# Shaping a minibinder against an ASCH domain-containing protein

The target, an ASCH domain-containing protein from Alphaproteobacteria: MNWDIRVSGGPKPPELSSLKEFCARANNKIAKLGNISQVRSIGIDEETTGLILDFIRQGEKIGTFSLPWVMEKEGQTETASGTNIILSDYYGIPQLIVKLKKPFLKTFGTLGPQETALDGPPVRDIKVWKPLHFEYWNGLLDEYGKRCSDDMPVIVEPFKLIFDDMN

The starting design, a helical minibinder of 63 residues: MSSDERFDEMFEVLEEKLKNADPEEKKKLLEGLRYIFAILKALEHARKYIRRFREFIRKYFGH

Predicted starting complex, target first:
Amino acid sequence: MNWDIRVSGGPKPPELSSLKEFCARANNKIAKLGNISQVRSIGIDEETTGLILDFIRQGEKIGTFSLPWVMEKEGQTETASGTNIILSDYYGIPQLIVKLKKPFLKTFGTLGPQETALDGPPVRDIKVWKPLHFEYWNGLLDEYGKRCSDDMPVIVEPFKLIFDDMN
Amino acid sequence: MSSDERFDEMFEVLEEKLKNADPEEKKKLLEGLRYIFAILKALEHARKYIRRFREFIRKYFGH
């Protein structure tokens, strides 16, 4: 099986055996679960990763954002609507499956309250969201020689939680 | 708008939310504030905002 593994920065990439076992558990609980071939990390470190995964578990975070500038450097392509994505924790352990809704392209400058509402409170407030993400993305982009700006493309990725291994 | 000015706006919004929040809402906001702090702590170039955030937390959840 060819995995599309999108794990970078601090989080550890997953073990193939852990992915296979996780998929077996998910298929046991979800009838007609589609093919799963993409894995992503989320967050920067153990604490941020854990907190973000909890927001998703609680239904407070219902989407994420991808940066075409990073995807180009990593050889990644746009993820299609309906794709099932495994979210792994900081240690590479698969935790959740989300199903991507219809993604769409914006820029950092054109992101508005409708997009920032995909995040949990209080971050969903655009006056909280933008300064936080400006700093976060500049930190991420530094290794790629880029800087966050109003013209930076951003793919908005609404999603639905479909599997939580802990529930 | 500069990062300093955007952070000023962020703190104003967070303060307004806390002033208007009942005790249950304050507990939920604390989880989100922990996340904001964790992000800023993980980012070397955001270090100057960590002390300011810590003082903000003490003011509203202080000891």

The site is largely helical. Binder helix 1 lies along target Pro122, Asp125, Lys127, Val128, Pro131 and Glu135. Binder helix 2 covers a hydrophobic surface that includes target Ile44, Leu51, Phe55, Val123 and Leu132, and forms salt bridges with target Glu47. From helix 3, binder His45 hydrogen-bonds to target Glu135.

All structures here are model-generated, and all effects on binding are predicted from them rather than measured. Each trial makes one mutation in the parent, meaning the best design so far.

## 1. Arg6Asp

If I had to sum up the predicted effect of Arg6Asp in a word, it would be neutral. Both arginine and aspartate rest against target Pro131, and in the mutant, binder Glu9 and Lys28 form salt bridges with target Lys127 and Glu60, respectively. The positive charge at position 6 appears dispensable in this parent, which stays unchanged.

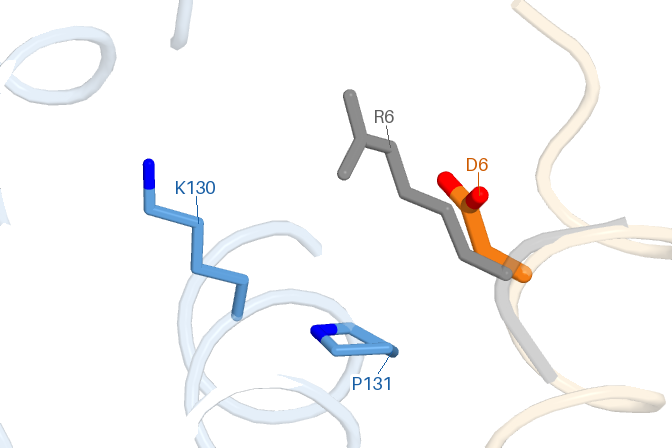
Arg6Asp beside target Lys130 and Pro131, with the old side chain gray, the new one orange and target residues blue. Dashes in these pictures mark polar contacts in a single prediction; a bond that most other predictions lack is treated as absent in the text.

## 2. Arg6Trp

For Arg6Trp, the predicted consequence is that binding holds. The large indole keeps the contact with target Pro131 and extends to Phe108, Lys130 and Phe134. Touching more of the target does not necessarily improve a design, and the mutation is not kept.

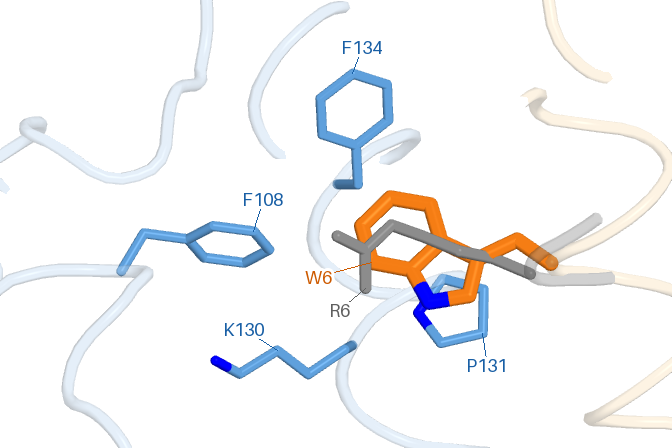
Arg6Trp with target Phe108, Lys130, Pro131 and Phe134.

## 3. Arg54Gln

Against the target, Arg54Gln is predicted to make an essentially unchanged binder. Neither side chain makes a lasting contact with the target from this position in helix 3, which probably explains why removing the charge matters so little. The parent keeps its arginine.

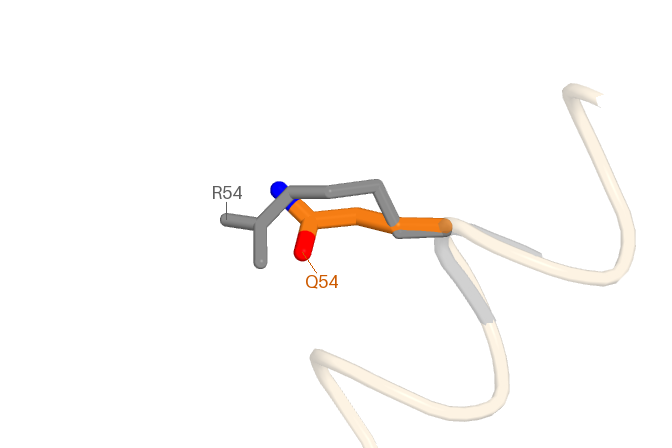
Arg54Gln, with no target residue near enough to be drawn.

## 4. Met10Ile

The binder with Met10Ile is a weaker predicted hit than the parent. Methionine reaches from helix 1 to target Val128 and Pro131, whereas isoleucine meets Pro131 and Leu132. Nearby, binder Phe7 loses target Pro131, and binder Leu14 loses target Val128. Isoleucine branches close to the backbone and may fit less easily than flexible methionine, disturbing its neighbours. Met10 stays.

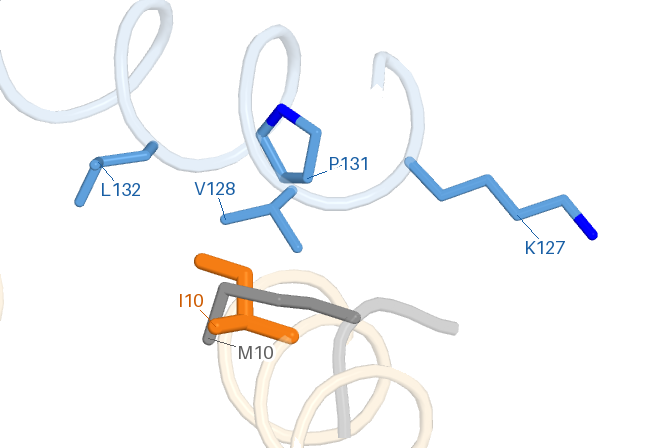
Met10Ile with target Lys127, Val128, Pro131 and Leu132.

## 5. Leu29Ile

With Leu29Ile in place, predicted binding is about the same as for the parent. The leucine in helix 2 sits against target Pro122, while isoleucine only grazes it. Loosening this hydrophobic contact has little apparent cost, suggesting that it contributes little. The parent is retained.

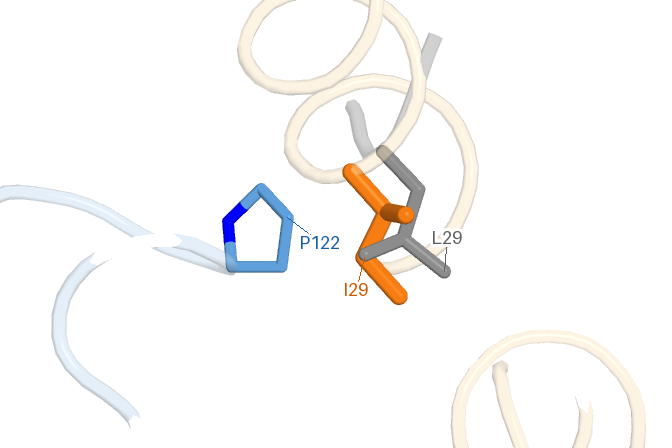
Leu29Ile beside target Pro122.

## 6. Val13Asp

As for Val13Asp, the binder is expected to bind about as well as before. Aspartate preserves valine's contact from helix 1 to target Lys127, but also brings a negative charge near target Asp125. Binder Leu14 loses its contacts with target Pro122 and Val128. Attraction to the lysine may offset these drawbacks, but the mutation is not adopted.

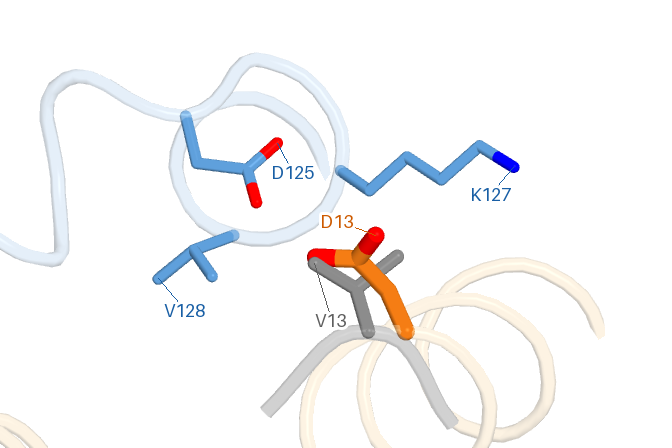
Val13Asp with target Asp125, Lys127 and Val128.

## 7. Glu9Asp

In a word, the prediction for Glu9Asp is neutral. The glutamate in helix 1 only brushes target Lys127, and the shorter aspartate has no persistent target contact. There seems to be little interaction to lose, and the parent stands.

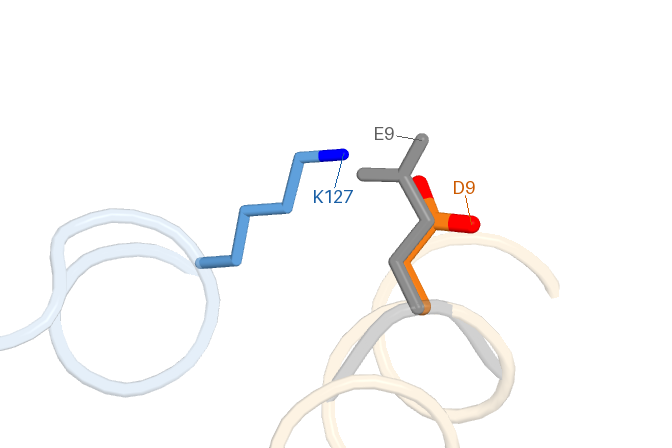
Glu9Asp beside target Lys127.

## 8. Ser3Val

The computed consequence of Ser3Val is that binding holds. Serine, early in helix 1, hydrogen-bonds to target Glu135; valine has no hydroxyl and leans on target Phe134 instead. Binder His45 also loses a hydrogen bond to target Glu135. The new hydrophobic contact may compensate for the polar losses. The parent keeps Ser3.

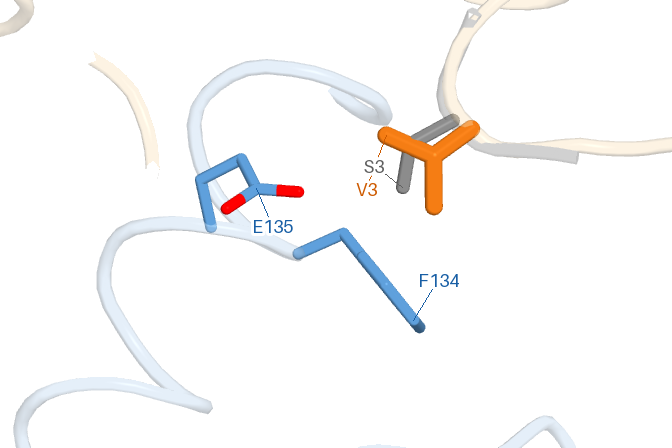
Ser3Val with target Phe134 and Glu135.

## 9. Phe7Tyr

Against the target, Phe7Tyr makes for a worse predicted binder. Either ring lies against target Pro131 and Glu135, but with tyrosine, binder Ser3 loses its hydrogen bond to that glutamate. The added hydroxyl may disturb the polar arrangement beside helix 1. Since Ser3Val gives up the same bond without penalty, its loss is probably only part of the explanation. The mutation is dropped.

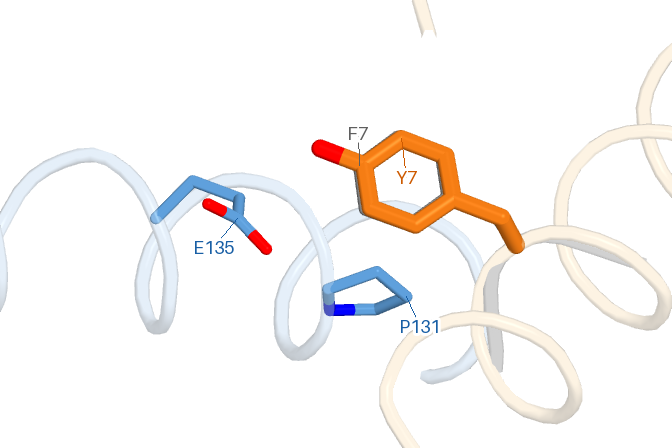
Phe7Tyr with target Pro131 and Glu135.

## 10. Phe7Asp

The binder carrying Phe7Asp is predicted to be a weaker hit than the parent. Aspartate gives up the ring's contacts with target Pro131 and Glu135, and binder Ser3 again loses its hydrogen bond. A new hydrogen bond from binder Tyr49 to target Glu135 does not rescue the design. Both substitutions suggest that position 7 prefers a fully nonpolar ring, and Phe7 remains.

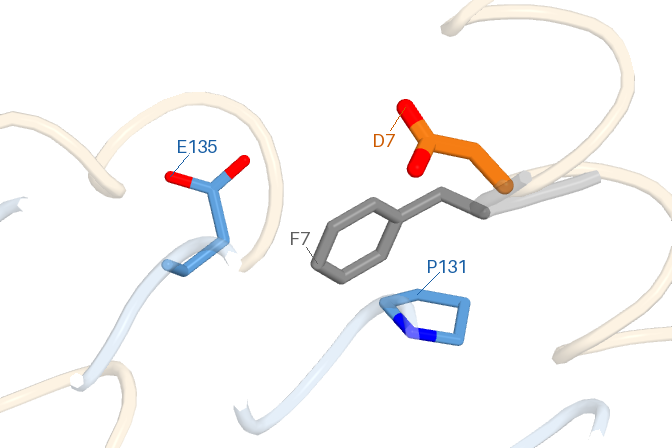
Phe7Asp with target Pro131 and Glu135.

## 11. Ala42His

With Ala42His in place, modelled binding is about the same as the parent's. Histidine keeps alanine's contact from helix 2 to target Ile44 and adds a hydrogen bond to target Asp45. Meanwhile, binder Tyr35 exchanges target Phe55 for Thr48. The new bond may do little more than replace bonds to water, and the parent is unchanged.

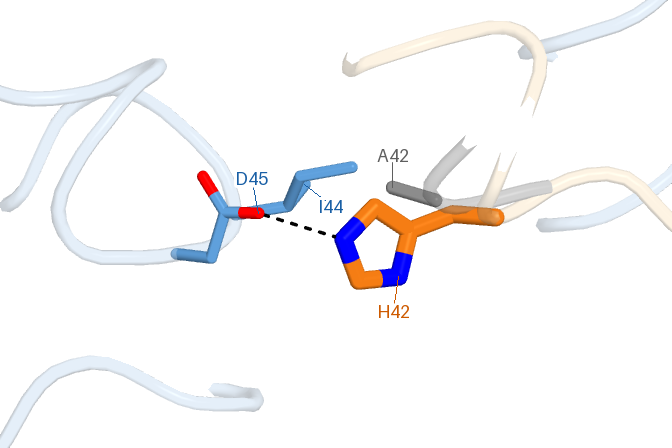
Ala42His with target Ile44 and Asp45.

## 12. Met10Trp

As for Met10Trp, the binder ends up with far worse predicted binding. Tryptophan retains target Val128 and Pro131 and also reaches Leu132. However, binder Leu40 loses that same leucine, and binder Tyr35 loses target Phe55. The rigid indole plausibly crowds helix 2 away from its partners. Together with Met10Ile, this suggests that position 10 needs a slender, flexible shape as well as hydrophobicity. Methionine stays.

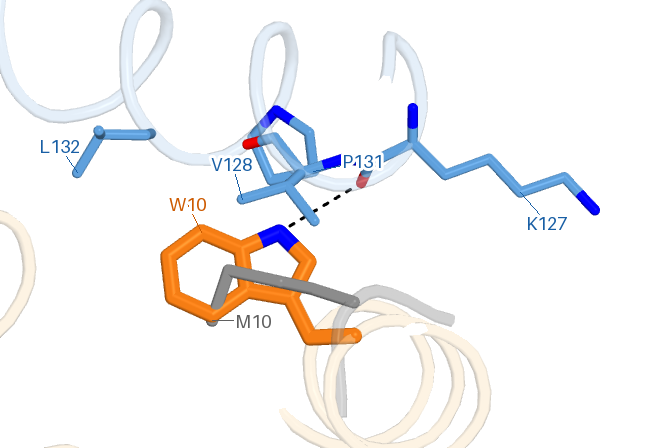
Met10Trp with target Lys127, Val128, Pro131 and Leu132.

## 13. Tyr49Ile

If I had to sum up the prediction for Tyr49Ile briefly, it would be far worse. The tyrosine in helix 3 makes only glancing contact with target Glu135, and isoleucine makes no lasting contact. These contacts do not explain so large a loss. Tyrosine might support the binder's own fold, though that is conjecture. The parent keeps it.

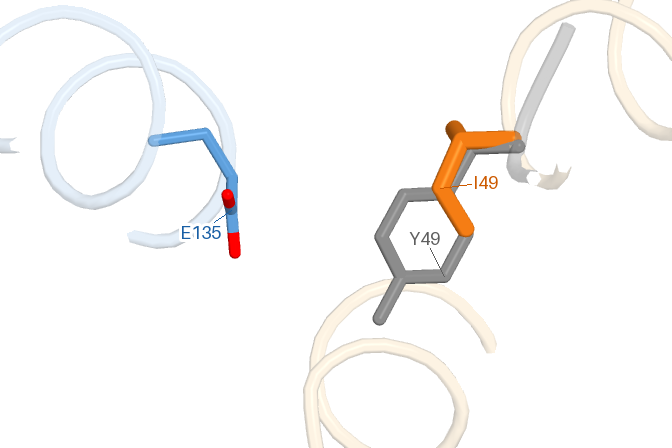
Tyr49Ile with target Glu135.

## 14. Leu29Met

For Leu29Met, the expected consequence is that binding holds. Methionine takes over leucine's contact with target Pro122, and binder Glu31 gains one with target Phe55. As Leu29Ile also suggests, this position seems tolerant of different hydrophobic shapes. The mutation is not carried forward.

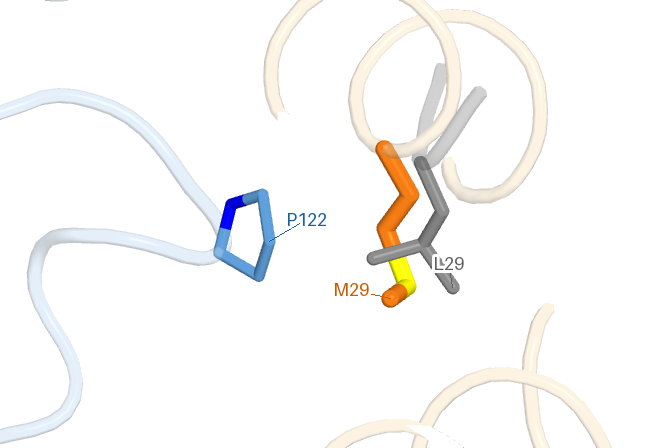
Leu29Met beside target Pro122.

## 15. His45Tyr

Against the target, His45Tyr is computed to make a worse binder. Histidine in helix 3 hydrogen-bonds to both the backbone and the side chain of target Glu135, while tyrosine only skims that residue. The longer phenol probably cannot put its hydroxyl where the imidazole nitrogens sit. His45 is retained.

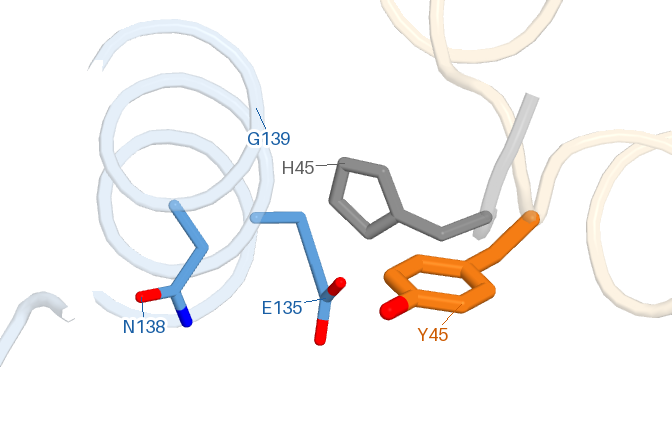
His45Tyr with target Glu135, Asn138 and Gly139.

## 16. Ala42Arg

The binder with Ala42Arg is predicted to be a hit comparable to the parent. Arginine maintains the contact with target Ile44 and forms a salt bridge with target Asp45, while binder Tyr35 loses target Phe55. As with histidine here, engaging the aspartate brings no net gain, perhaps because water competes for it or the lost aromatic contact offsets it. Ala42 stays.

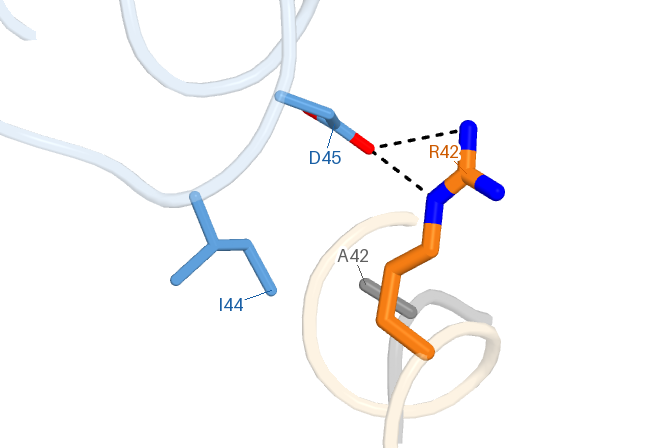
Ala42Arg with target Ile44 and Asp45.

## 17. Gly32Asn

With Gly32Asn in place, predicted binding is stronger than for the parent. Glycine in helix 2 scarcely reaches target Phe55, Pro121 and Pro122, whereas asparagine settles against Pro122. Binder Leu14 and Leu29 lose their contacts with that proline, and binder Leu43 loses target Glu135.

Along helix 1, binder Ser3 gains target Phe134, binder Met10 gains target Lys127, and binder Arg6 forms a salt bridge with target Asp150. The new side chain may fill space that glycine leaves empty and subtly reseat the binder. This design becomes the parent.

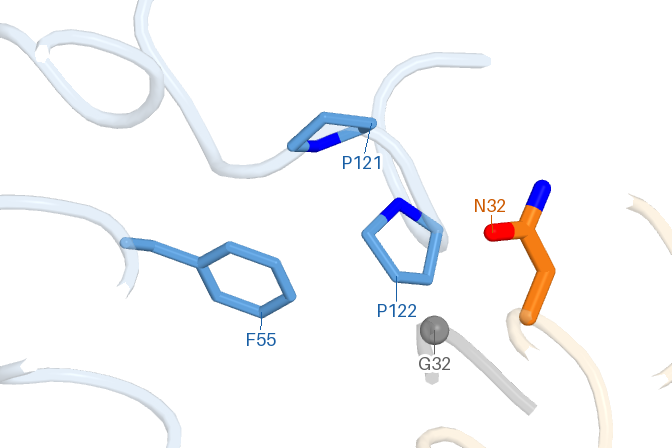
Gly32Asn with target Phe55, Pro121 and Pro122.

## 18. Leu43Ile

As for Leu43Ile, the binder is predicted to bind better than its Asn32 parent. In that parent, the leucine in the loop between helices 2 and 3 touches target Ile44 and Tyr136; isoleucine touches target Glu135 and Tyr136. Binder His45 gains close contact with target Glu135 and a hydrogen bond to target Asp142, although binder Lys41 loses its salt bridge with target Glu47 and binder Phe7 loses target Leu132.

Moving the branch point preserves size and hydrophobicity, so the benefit probably comes from shape, perhaps through better placement of the loop and the adjoining helix 3. The mutation is kept.

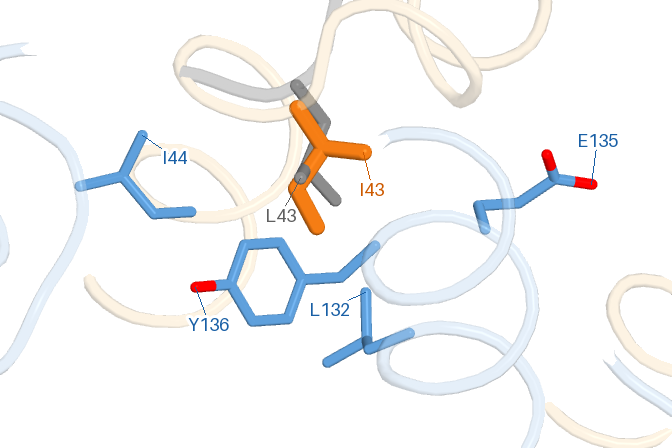
Leu43Ile with target Ile44, Leu132, Glu135 and Tyr136.

## The final design

The best design overall is Gly32Asn + Leu43Ile. It is predicted to bind better than the start, and its interface is modelled with confidence.

Its sequence: MSSDERFDEMFEVLEEKLKNADPEEKKKLLENLRYIFAILKAIEHARKYIRRFREFIRKYFGH

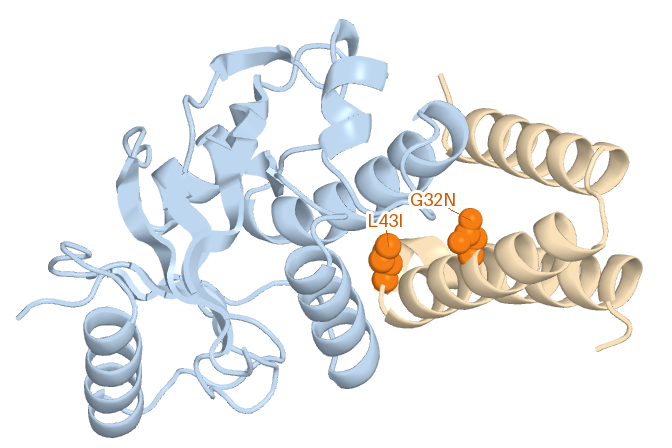
The final complex, with the target pale blue, the binder pale orange and side chains that differ from the start as orange spheres.

## What this target wants from a binder

On binder helix 1, the predictions favor a nonpolar ring at position 7, against target Pro131 and Glu135, and a flexible methionine at position 10, beside target Val128. On helix 2, they favor asparagine over glycine at position 32, against target Pro122. Binder Tyr35, Ile36, Ile39 and Leu40 cover the target's hydrophobic surface, although no trial tests them directly.

Around target Glu135 and Tyr136, the predictions favor isoleucine at binder position 43 and a hydrogen-bonding histidine at 45. They also favor keeping binder Tyr49 despite its marginal contact.

The binder changes to avoid are branching or bulk at position 10, a hydroxyl or negative charge at 7, tyrosine at 45 and isoleucine at 49. Binder positions 3, 6, 9, 13, 29, 42 and 54 tolerate the substitutions tried, but even added hydrogen bonds or salt bridges bring no predicted gain in those trials. Overall, the predictions seem to favor a close fit of shape over simply adding contacts.